Redesigning a minibinder against a MarR family regulator

The surface this binder covers is mostly helical, a spread of leucine, isoleucine, methionine and other nonpolar side chains with polar and charged groups among them. It belongs to a MarR family transcriptional regulator from Bacillota. The binder has 63 residues and meets it with two helices. Helix 1 lies mainly along the target's C-terminal stretch, while helix 2 reaches residues from the N-terminal region and from a later helix.

Target sequence: MHFARYSLSKAKFNALIQLFMTGGQGLTQSELGKKLLVSRANVTRLIDRLEKEGLVVRKGDPDDKRVFQLYLTDRASMLMNTFIPIHNQYVHKIMSVLDTDEKELLITLLDKLKKGLDQC

Starting binder sequence: MSDEEIDVRLAGAFVSVAKALVELVRRRSEESGDEEAEELEEALEEVAQFLMQLFPPLNAEAQ

Folding the sequences together gives this model.
Amino acid sequence: MHFARYSLSKAKFNALIQLFMTGGQGLTQSELGKKLLVSRANVTRLIDRLEKEGLVVRKGDPDDKRVFQLYLTDRASMLMNTFIPIHNQYVHKIMSVLDTDEKELLITLLDKLKKGLDQC
Amino acid sequence: MSDEEIDVRLAGAFVSVAKALVELVRRRSEESGDEEAEELEEALEEVAQFLMQLFPPLNAEAQ
């Protein structure tokens, strides 16, 4: 949809969203991987790509290069400020096929299902 | 609650279920080494990635 116009893939967009939501505090690579449900190896490759594209920077302990805090670049932050409001409007339109009562019921059923899955 | 808030809640519920499914399949894949379980894990990760893109956080309170 509109993400292809801005050269964003699903994985790139999800990573940028998670970093954006930190409000500039950043995430470690481990924390980002958990939020994205992506293996450690795949997170490393994703971060390398984002860094090469000028969207993410690594800041880390000089004595232990395997521990990095990840941040959006200024360019990435500007892109996300543009994209997020547009995307939120699109999601709202999609969700509007359900009325409020239907949305509340669905949330209740999904929460119930999630609790059941956690116990497996 | 506002329409925007309920949409954020609903999107979060979808993502939470997808994450729970990924974790369940991942644990089974690690325990068995089953090739079918590994394929299912990969497919579910792709679905979860898609759901997270489709339903990002709509709550601006964190911004």

Every structure and every effect on binding described here is computed, not measured. Each round makes a few swaps in the incumbent, the best binder so far, and the swaps are carried forward only if the variant displaces it.

1. Swapping glutamine 49 to arginine and leucine 54 to serine leaves predicted binding about the same. In helix 2, the Gln49 side chain hydrogen bonds to target Asn14 and the backbone of Leu36. Arginine gives up Asn14 but reaches the backbones of target Leu36 and Leu37, perhaps an even trade. Ser54 loses a backbone hydrogen bond to target His87. The starting design remains the incumbent.

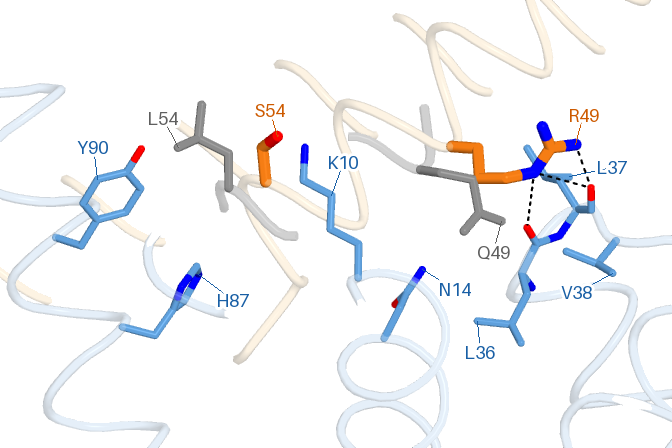
Glutamine 49 to arginine and leucine 54 to serine, with old side chains gray, new ones orange, and target residues including Asn14, Leu36, Leu37 and His87 blue. In every panel, a dashed line is a polar contact in that particular model; the discussion ignores those that don't recur across predictions.

2. This round changes lysine 19 to methionine, arginine 27 to tryptophan and phenylalanine 50 to aspartate, with little effect on modelled binding. Helix 1 loses hydrogen bonds to the backbones of target Lys35 and Cys120. On helix 2, Asp50 stays against target Lys10 and adds a salt bridge to it, which may offset those losses. None of the swaps is kept.

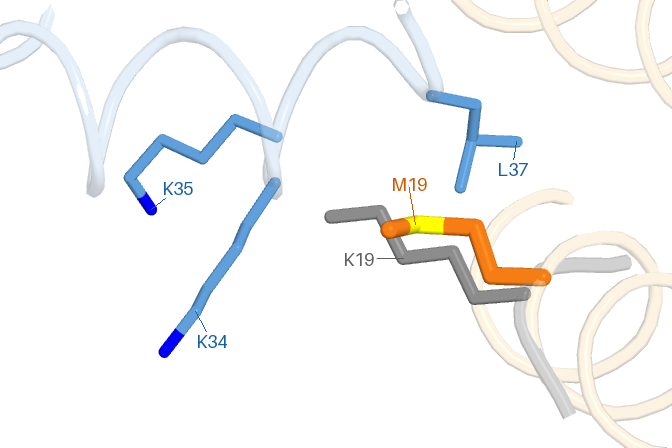
Lysine 19 to methionine, beside target Lys34, Lys35 and Leu37.

3. Arginine 9 to leucine and glutamine 63 to tyrosine are predicted neither to strengthen nor to weaken binding. In helix 1, the long Arg9 side chain rests on target Ile107, which the shorter leucine only grazes. At the binder's tail, neither residue 63 finds a lasting partner. The incumbent stands.

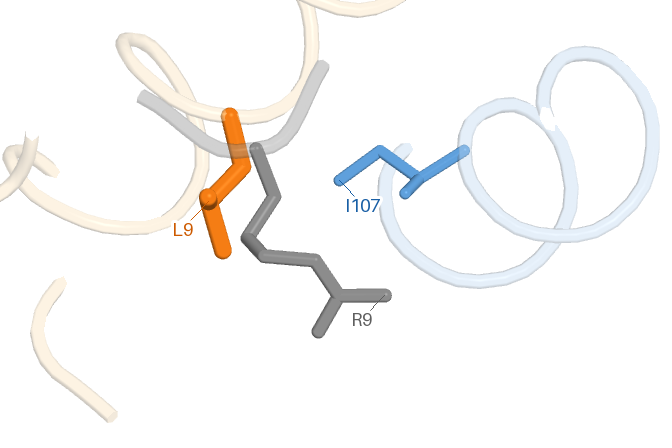
Arginine 9 to leucine, next to target Ile107.

4. With leucine 58 to isoleucine and glutamine 63 to valine, computed binding hardly moves. Leu58 in helix 2 only brushes target Asn88 and Val91, and its isomer brushes Asn88 alone. Val63 forms no stable contact, so there is little to gain or lose, and both swaps are dropped.

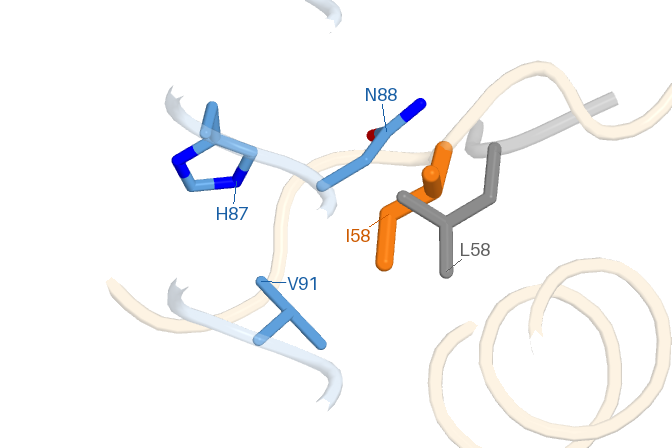
Leucine 58 to isoleucine, near target His87, Asn88 and Val91.

5. Leucine 24 to valine, glutamine 53 to phenylalanine and proline 56 to methionine together are predicted to strengthen binding greatly. In helix 1, Val24 touches target Leu117 as well as Cys120. In helix 2, Phe53 stays against target Lys10 and Phe13 and adds Phe3, though it loses a backbone hydrogen bond to His87. Met56 meets target Met21, whereas proline lay against Ile17 and His87. Methionine also restores the backbone NH that proline lacks, which may steady the helix. This round cannot divide the credit, and all three swaps enter the new incumbent.

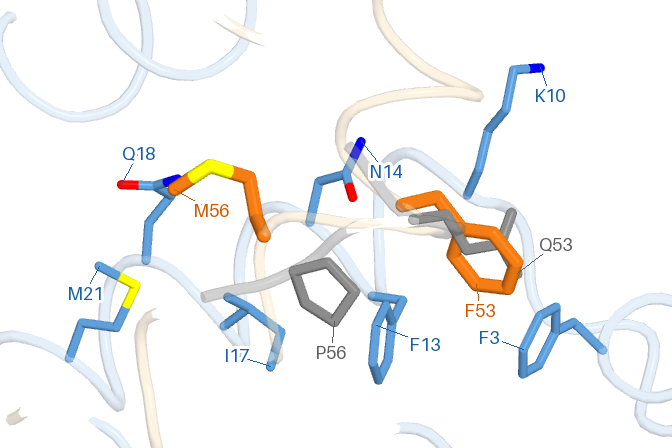
Glutamine 53 to phenylalanine and proline 56 to methionine, with target Phe3, Lys10, Phe13, Ile17 and Met21.

6. Changing aspartate 7 to isoleucine, leucine 21 to isoleucine and arginine 26 to tyrosine, all in helix 1, is predicted to weaken binding. Asp7 makes a hydrogen bond to target His92 and a salt bridge with Lys103. Isoleucine occupies the same spot but can form neither, a plausible cause of the decline. Ile21 still meets target Leu117, and Tyr26 loses only a faint contact with target Leu37. The variant is set aside.

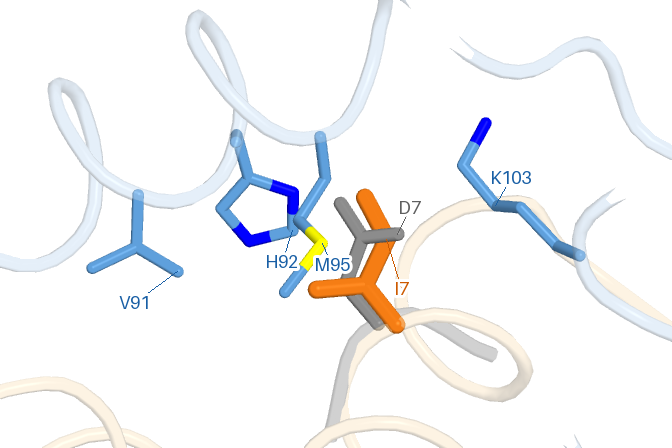
Aspartate 7 to isoleucine, among target Val91, His92, Met95 and Lys103.

7. Isoleucine 6 to tryptophan and phenylalanine 50 to tyrosine give about the same predicted binding, so the incumbent stays. The large ring of Trp6 extends helix 1's contact from target Thr100 and Lys103 to Glu104 and Ile107. Binder Arg9 loses its hold on those same two residues, so the changes may cancel. Tyr50 leans on target Lys10 as phenylalanine does.

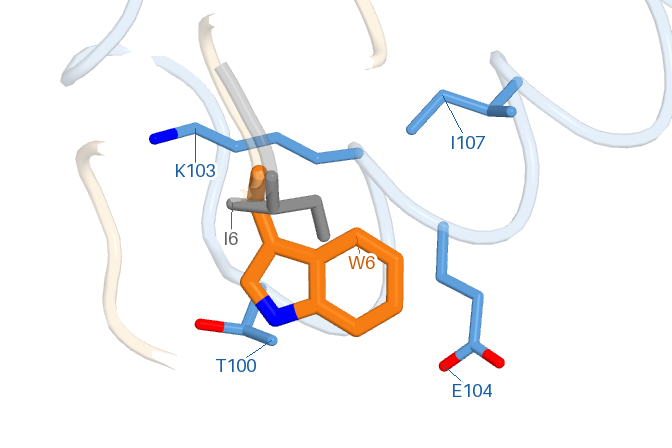
Isoleucine 6 to tryptophan, alongside target Thr100, Lys103, Glu104 and Ile107.

8. The swaps are alanine 48 to leucine, phenylalanine 53 to isoleucine and glutamate 61 to arginine, all in helix 2, and modelled binding holds level. Leu48 makes fuller contact with target Leu37, while Arg61 has no lasting partner. Ile53 loses target Phe3 but retains Lys10 and Phe13, suggesting that an aromatic ring is not essential here. Nothing is carried forward.

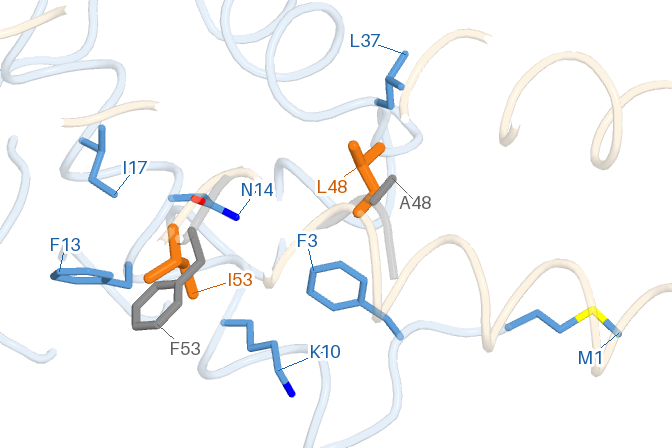
Phenylalanine 53 to isoleucine and alanine 48 to leucine, with target Phe3, Lys10, Phe13 and Leu37.

9. Valine 17 to glutamine, methionine 52 to alanine and proline 57 to glutamine are predicted to weaken binding sharply. In helix 1, Gln17 brings a polar amide to a leucine-rich patch and loses target Leu110, though it bonds to the backbone of Lys114. In helix 2, Ala52 is too short to reach target Leu36 and Leu37. Gln57 keeps target Ile17 but loses Phe13, His87 and a backbone hydrogen bond to Asn88. Any of these losses could matter, and all three swaps are discarded.

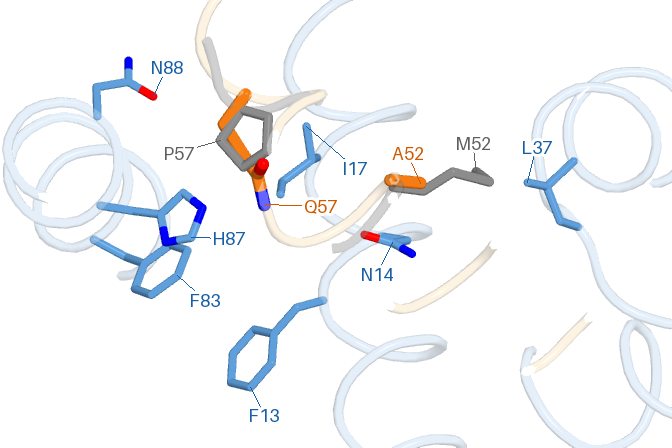
Proline 57 to glutamine and methionine 52 to alanine, near target Phe13, Ile17, Leu37, His87 and Asn88.

10. For alanine 48 to tryptophan, proline 57 to serine and leucine 58 to serine, the prediction is weaker binding. In the incumbent, Pro57 nestles against target Phe13, Ile17 and His87, and Leu58 now covers target Asn88, Val91 and His92. The small serines hydrogen bond to Asn88 but surrender that packing. Trp48's contacts with target Leu36 and Leu37 apparently do not make up for it, and the incumbent is retained.

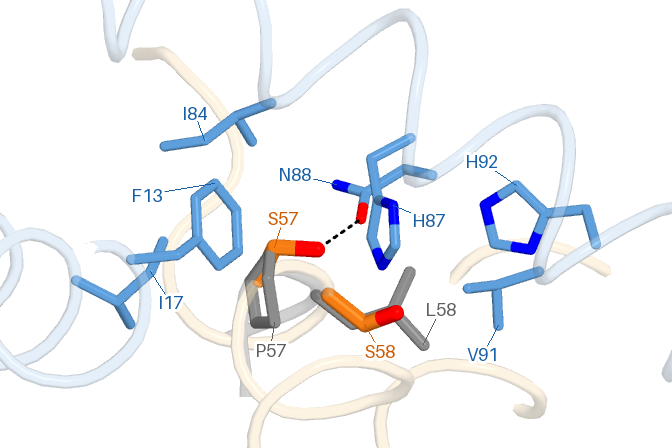
Proline 57 to serine and leucine 58 to serine, facing target Phe13, Ile17, His87, Asn88 and Val91.

11. Arginine 27 to asparagine, paired with proline 57 to phenylalanine, is predicted to weaken binding and is not kept. Asn27 loses the hydrogen bond to the backbone of target Cys120, but round 2 tolerates that loss, so suspicion falls on position 57. Phenylalanine gains target Met80, Phe83 and Ile84 while losing Phe13. The contacts alone do not explain the result, though proline's compact shape may simply fit better.

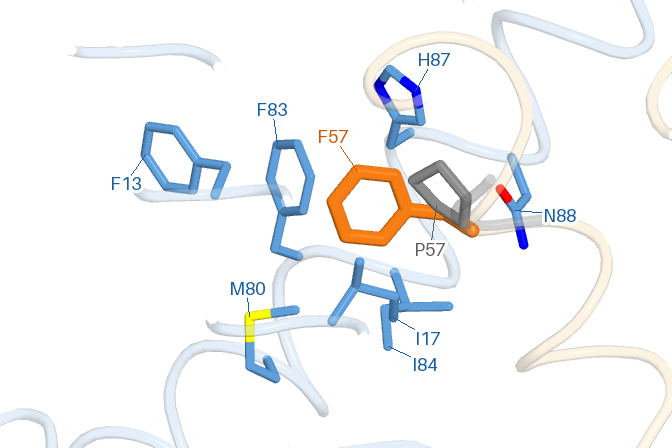
Proline 57 to phenylalanine, among target Phe13, Ile17, Met80, Phe83, Ile84 and His87.

12. Swapping arginine 9 to histidine and phenylalanine 53 to lysine makes no clear difference to predicted binding. His9 loses the salt bridge with target Glu104 and most of the contact with Ile107. Lys53 loses target Phe3 but still lies along Lys10 and Phe13, probably using the hydrocarbon part of its side chain. The incumbent is unchanged.

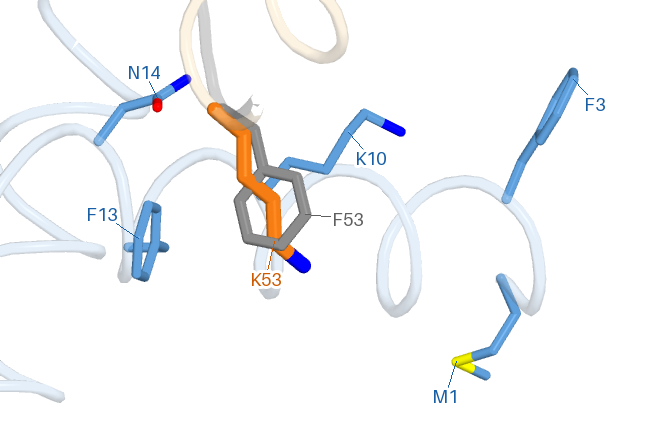
Phenylalanine 53 to lysine, beside target Phe3, Lys10, Phe13 and Asn14.

13. After glutamine 49 to valine and glutamine 63 to phenylalanine, binding is expected to stay much as it is. Val49 cannot hydrogen bond to the backbone of target Leu37, but it touches Lys10 and keeps its own backbone bond to Asn14. Phe63 settles against target Met21. The added nonpolar contact brings no net gain, and neither swap is adopted.

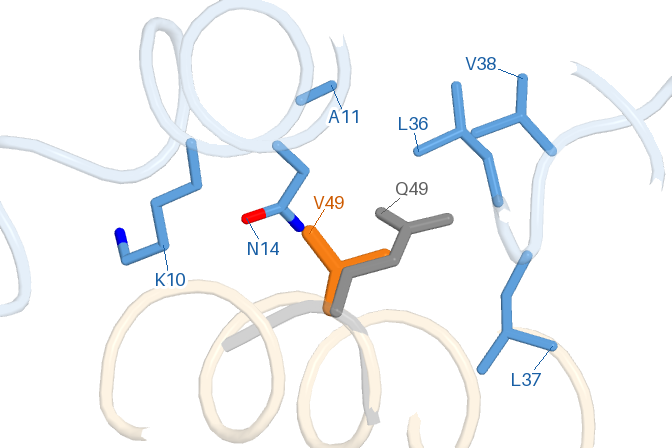
Glutamine 49 to valine, with target Lys10, Asn14, Leu36 and Leu37.

14. This round tries aspartate 7 to tryptophan, alanine 48 to methionine and leucine 58 to phenylalanine, which are predicted to weaken binding. Trp7 still hydrogen bonds to target His92 and adds Val91, but the salt bridge with Lys103 disappears. Binder Leu10 also loses target Met95, hinting that the bulky ring disturbs its neighbors. Phe58 loses a backbone hydrogen bond to target Asn88, while Met48 gains contact with target Leu37. The incumbent holds.

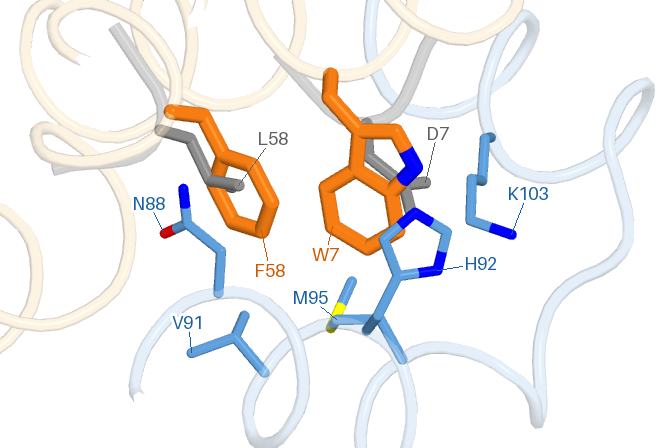
Aspartate 7 to tryptophan and leucine 58 to phenylalanine, near target Asn88, Val91, His92, Met95 and Lys103.

15. Valine 25 to alanine, phenylalanine 53 to arginine and methionine 56 to proline weaken predicted binding by a wide margin and are discarded. Binder position 25 has no stable target contact with either residue. Arg53 puts a positive charge near target Lys10 and loses the backbone hydrogen bond to Asn14. Pro56 abandons target Met21 for its original partners. Since position 53 accepts isoleucine and even lysine, the return of proline is a likely contributor, although charge repulsion may share the blame.

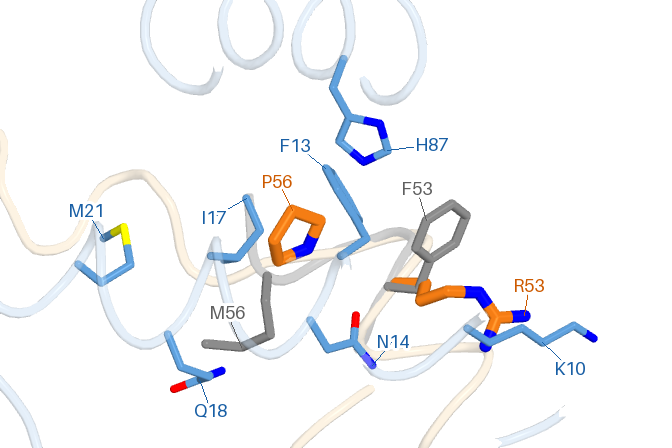
Phenylalanine 53 to arginine and methionine 56 to proline, with target Lys10, Asn14, Ile17, Met21 and His87.

16. Phenylalanine 53 to tyrosine and glutamate 61 to aspartate leave computed binding essentially unchanged. Tyr53 loses target Phe3, retains Lys10, Phe13 and the backbone bond to Asn14, and adds one to His87. Asp61 comes to rest on target Ile84. The contact with target Phe3 again looks dispensable, and the incumbent stays.

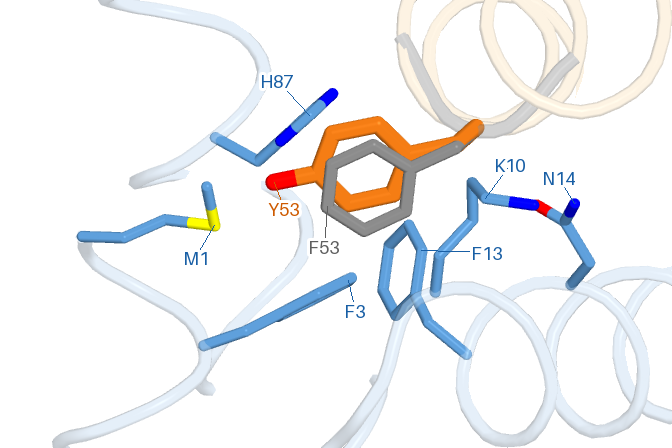
Phenylalanine 53 to tyrosine, among target Phe3, Lys10, Phe13, Asn14 and His87.

17. Combining leucine 10 to tyrosine, methionine 52 to leucine and phenylalanine 53 to isoleucine is predicted to weaken binding. Leu10 in helix 1 fits among target Met95, Lys103, Leu106 and Ile107, and the larger, more polar tyrosine loses Leu106. Leu52 exchanges target Leu36 for Asn14. Because round 8 tolerates Ile53, the other two swaps are the likelier causes. None is kept.

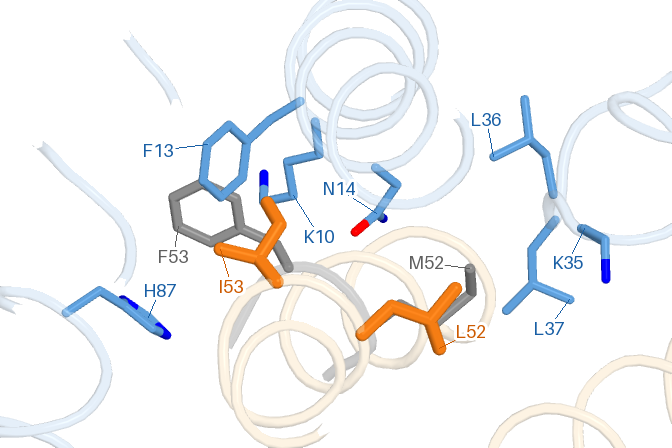
Phenylalanine 53 to isoleucine and methionine 52 to leucine, beside target Lys10, Phe13, Asn14, Leu36 and Leu37.

18. Aspartate 7 to threonine, together with asparagine 59 to leucine, is predicted to strengthen binding. Thr7 stays against target His92 and Met95, loses the hydrogen bond to His92 and forms one to Lys103. Binder Asp3 takes over the salt bridge, so that lysine keeps a charged partner. In helix 2, Leu59 touches target Met21 less than asparagine does, while binder Ala60 gains contact with it. Threonine's methyl and hydroxyl may suit its partly nonpolar, partly polar site, but neither swap is tested alone. Both pass into the new incumbent.

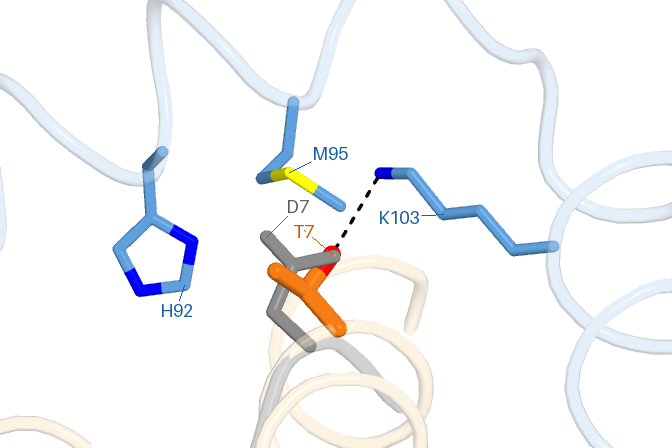
Aspartate 7 to threonine, next to target His92, Met95 and Lys103.

19. With threonine 7 to glutamine, glutamine 49 to aspartate and alanine 60 to methionine, modelled binding weakens. Gln7 gains hydrogen bonds to target His92 and Ser96 but loses the one to Lys103. Asp49 cannot donate hydrogen bonds to the backbones of target Leu36 and Leu37, and binder Met52 slips off Leu36. These losses may outweigh the broader contact of Met60, in helix 2, with target Phe20, Met21 and Ile84. The swaps are dropped.

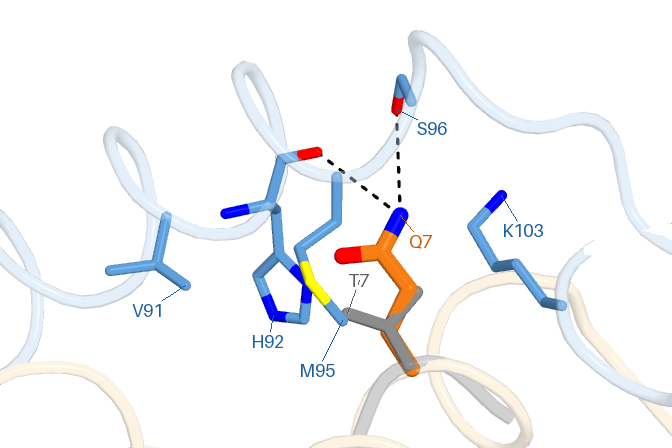
Threonine 7 to glutamine, with target His92, Met95, Ser96 and Lys103.

The best design overall is the incumbent from round 18, which is predicted to bind far more strongly than the starting binder. It carries Val24, Phe53 and Met56 from round 5, plus Thr7 and Leu59.

Final binder sequence: MSDEEITVRLAGAFVSVAKALVEVVRRRSEESGDEEAEELEEALEEVAQFLMFLFMPLLAEAQ

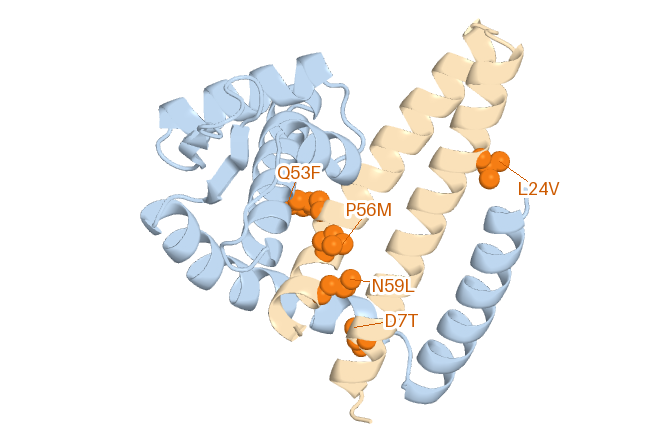
The whole final complex, with the target pale blue, the binder pale orange and the side chains that differ from the start as orange spheres.

Because every round combines swaps, the preferences of single positions are inferences. On helix 1, the predictions favor a nonpolar face, with binder Leu10, Ala13, Phe14, Val17, Ala20, Leu21 and Val24 running along the target from Met95 and Leu106 to Leu117 and Cys120. Variants with larger, more polar residues at binder position 10 or 17 fare worse. Position 7 does best with a short polar side chain that engages target Lys103, as threonine does alongside binder Asp3. Isoleucine, tryptophan and glutamine there all accompany weaker predicted binding.

On helix 2, the predictions favor methionine at 52 against target Leu36 and Leu37, and methionine over proline at 56 against target Met21. Proline is preferred at binder position 57, where it fits among target Phe13, Ile17 and His87, and leucine suits position 58 against target Asn88, Val91 and His92. Binder position 53 accepts varied side chains that lie along target Lys10 and Phe13 and preserve the backbone bond to Asn14, while positions 6, 9, 50, 61 and 63 also tolerate the changes tried. The predictions argue against arginine at 53, replacing Pro57, shrinking Met52 or Leu58, and adding bulk merely to touch more of the target.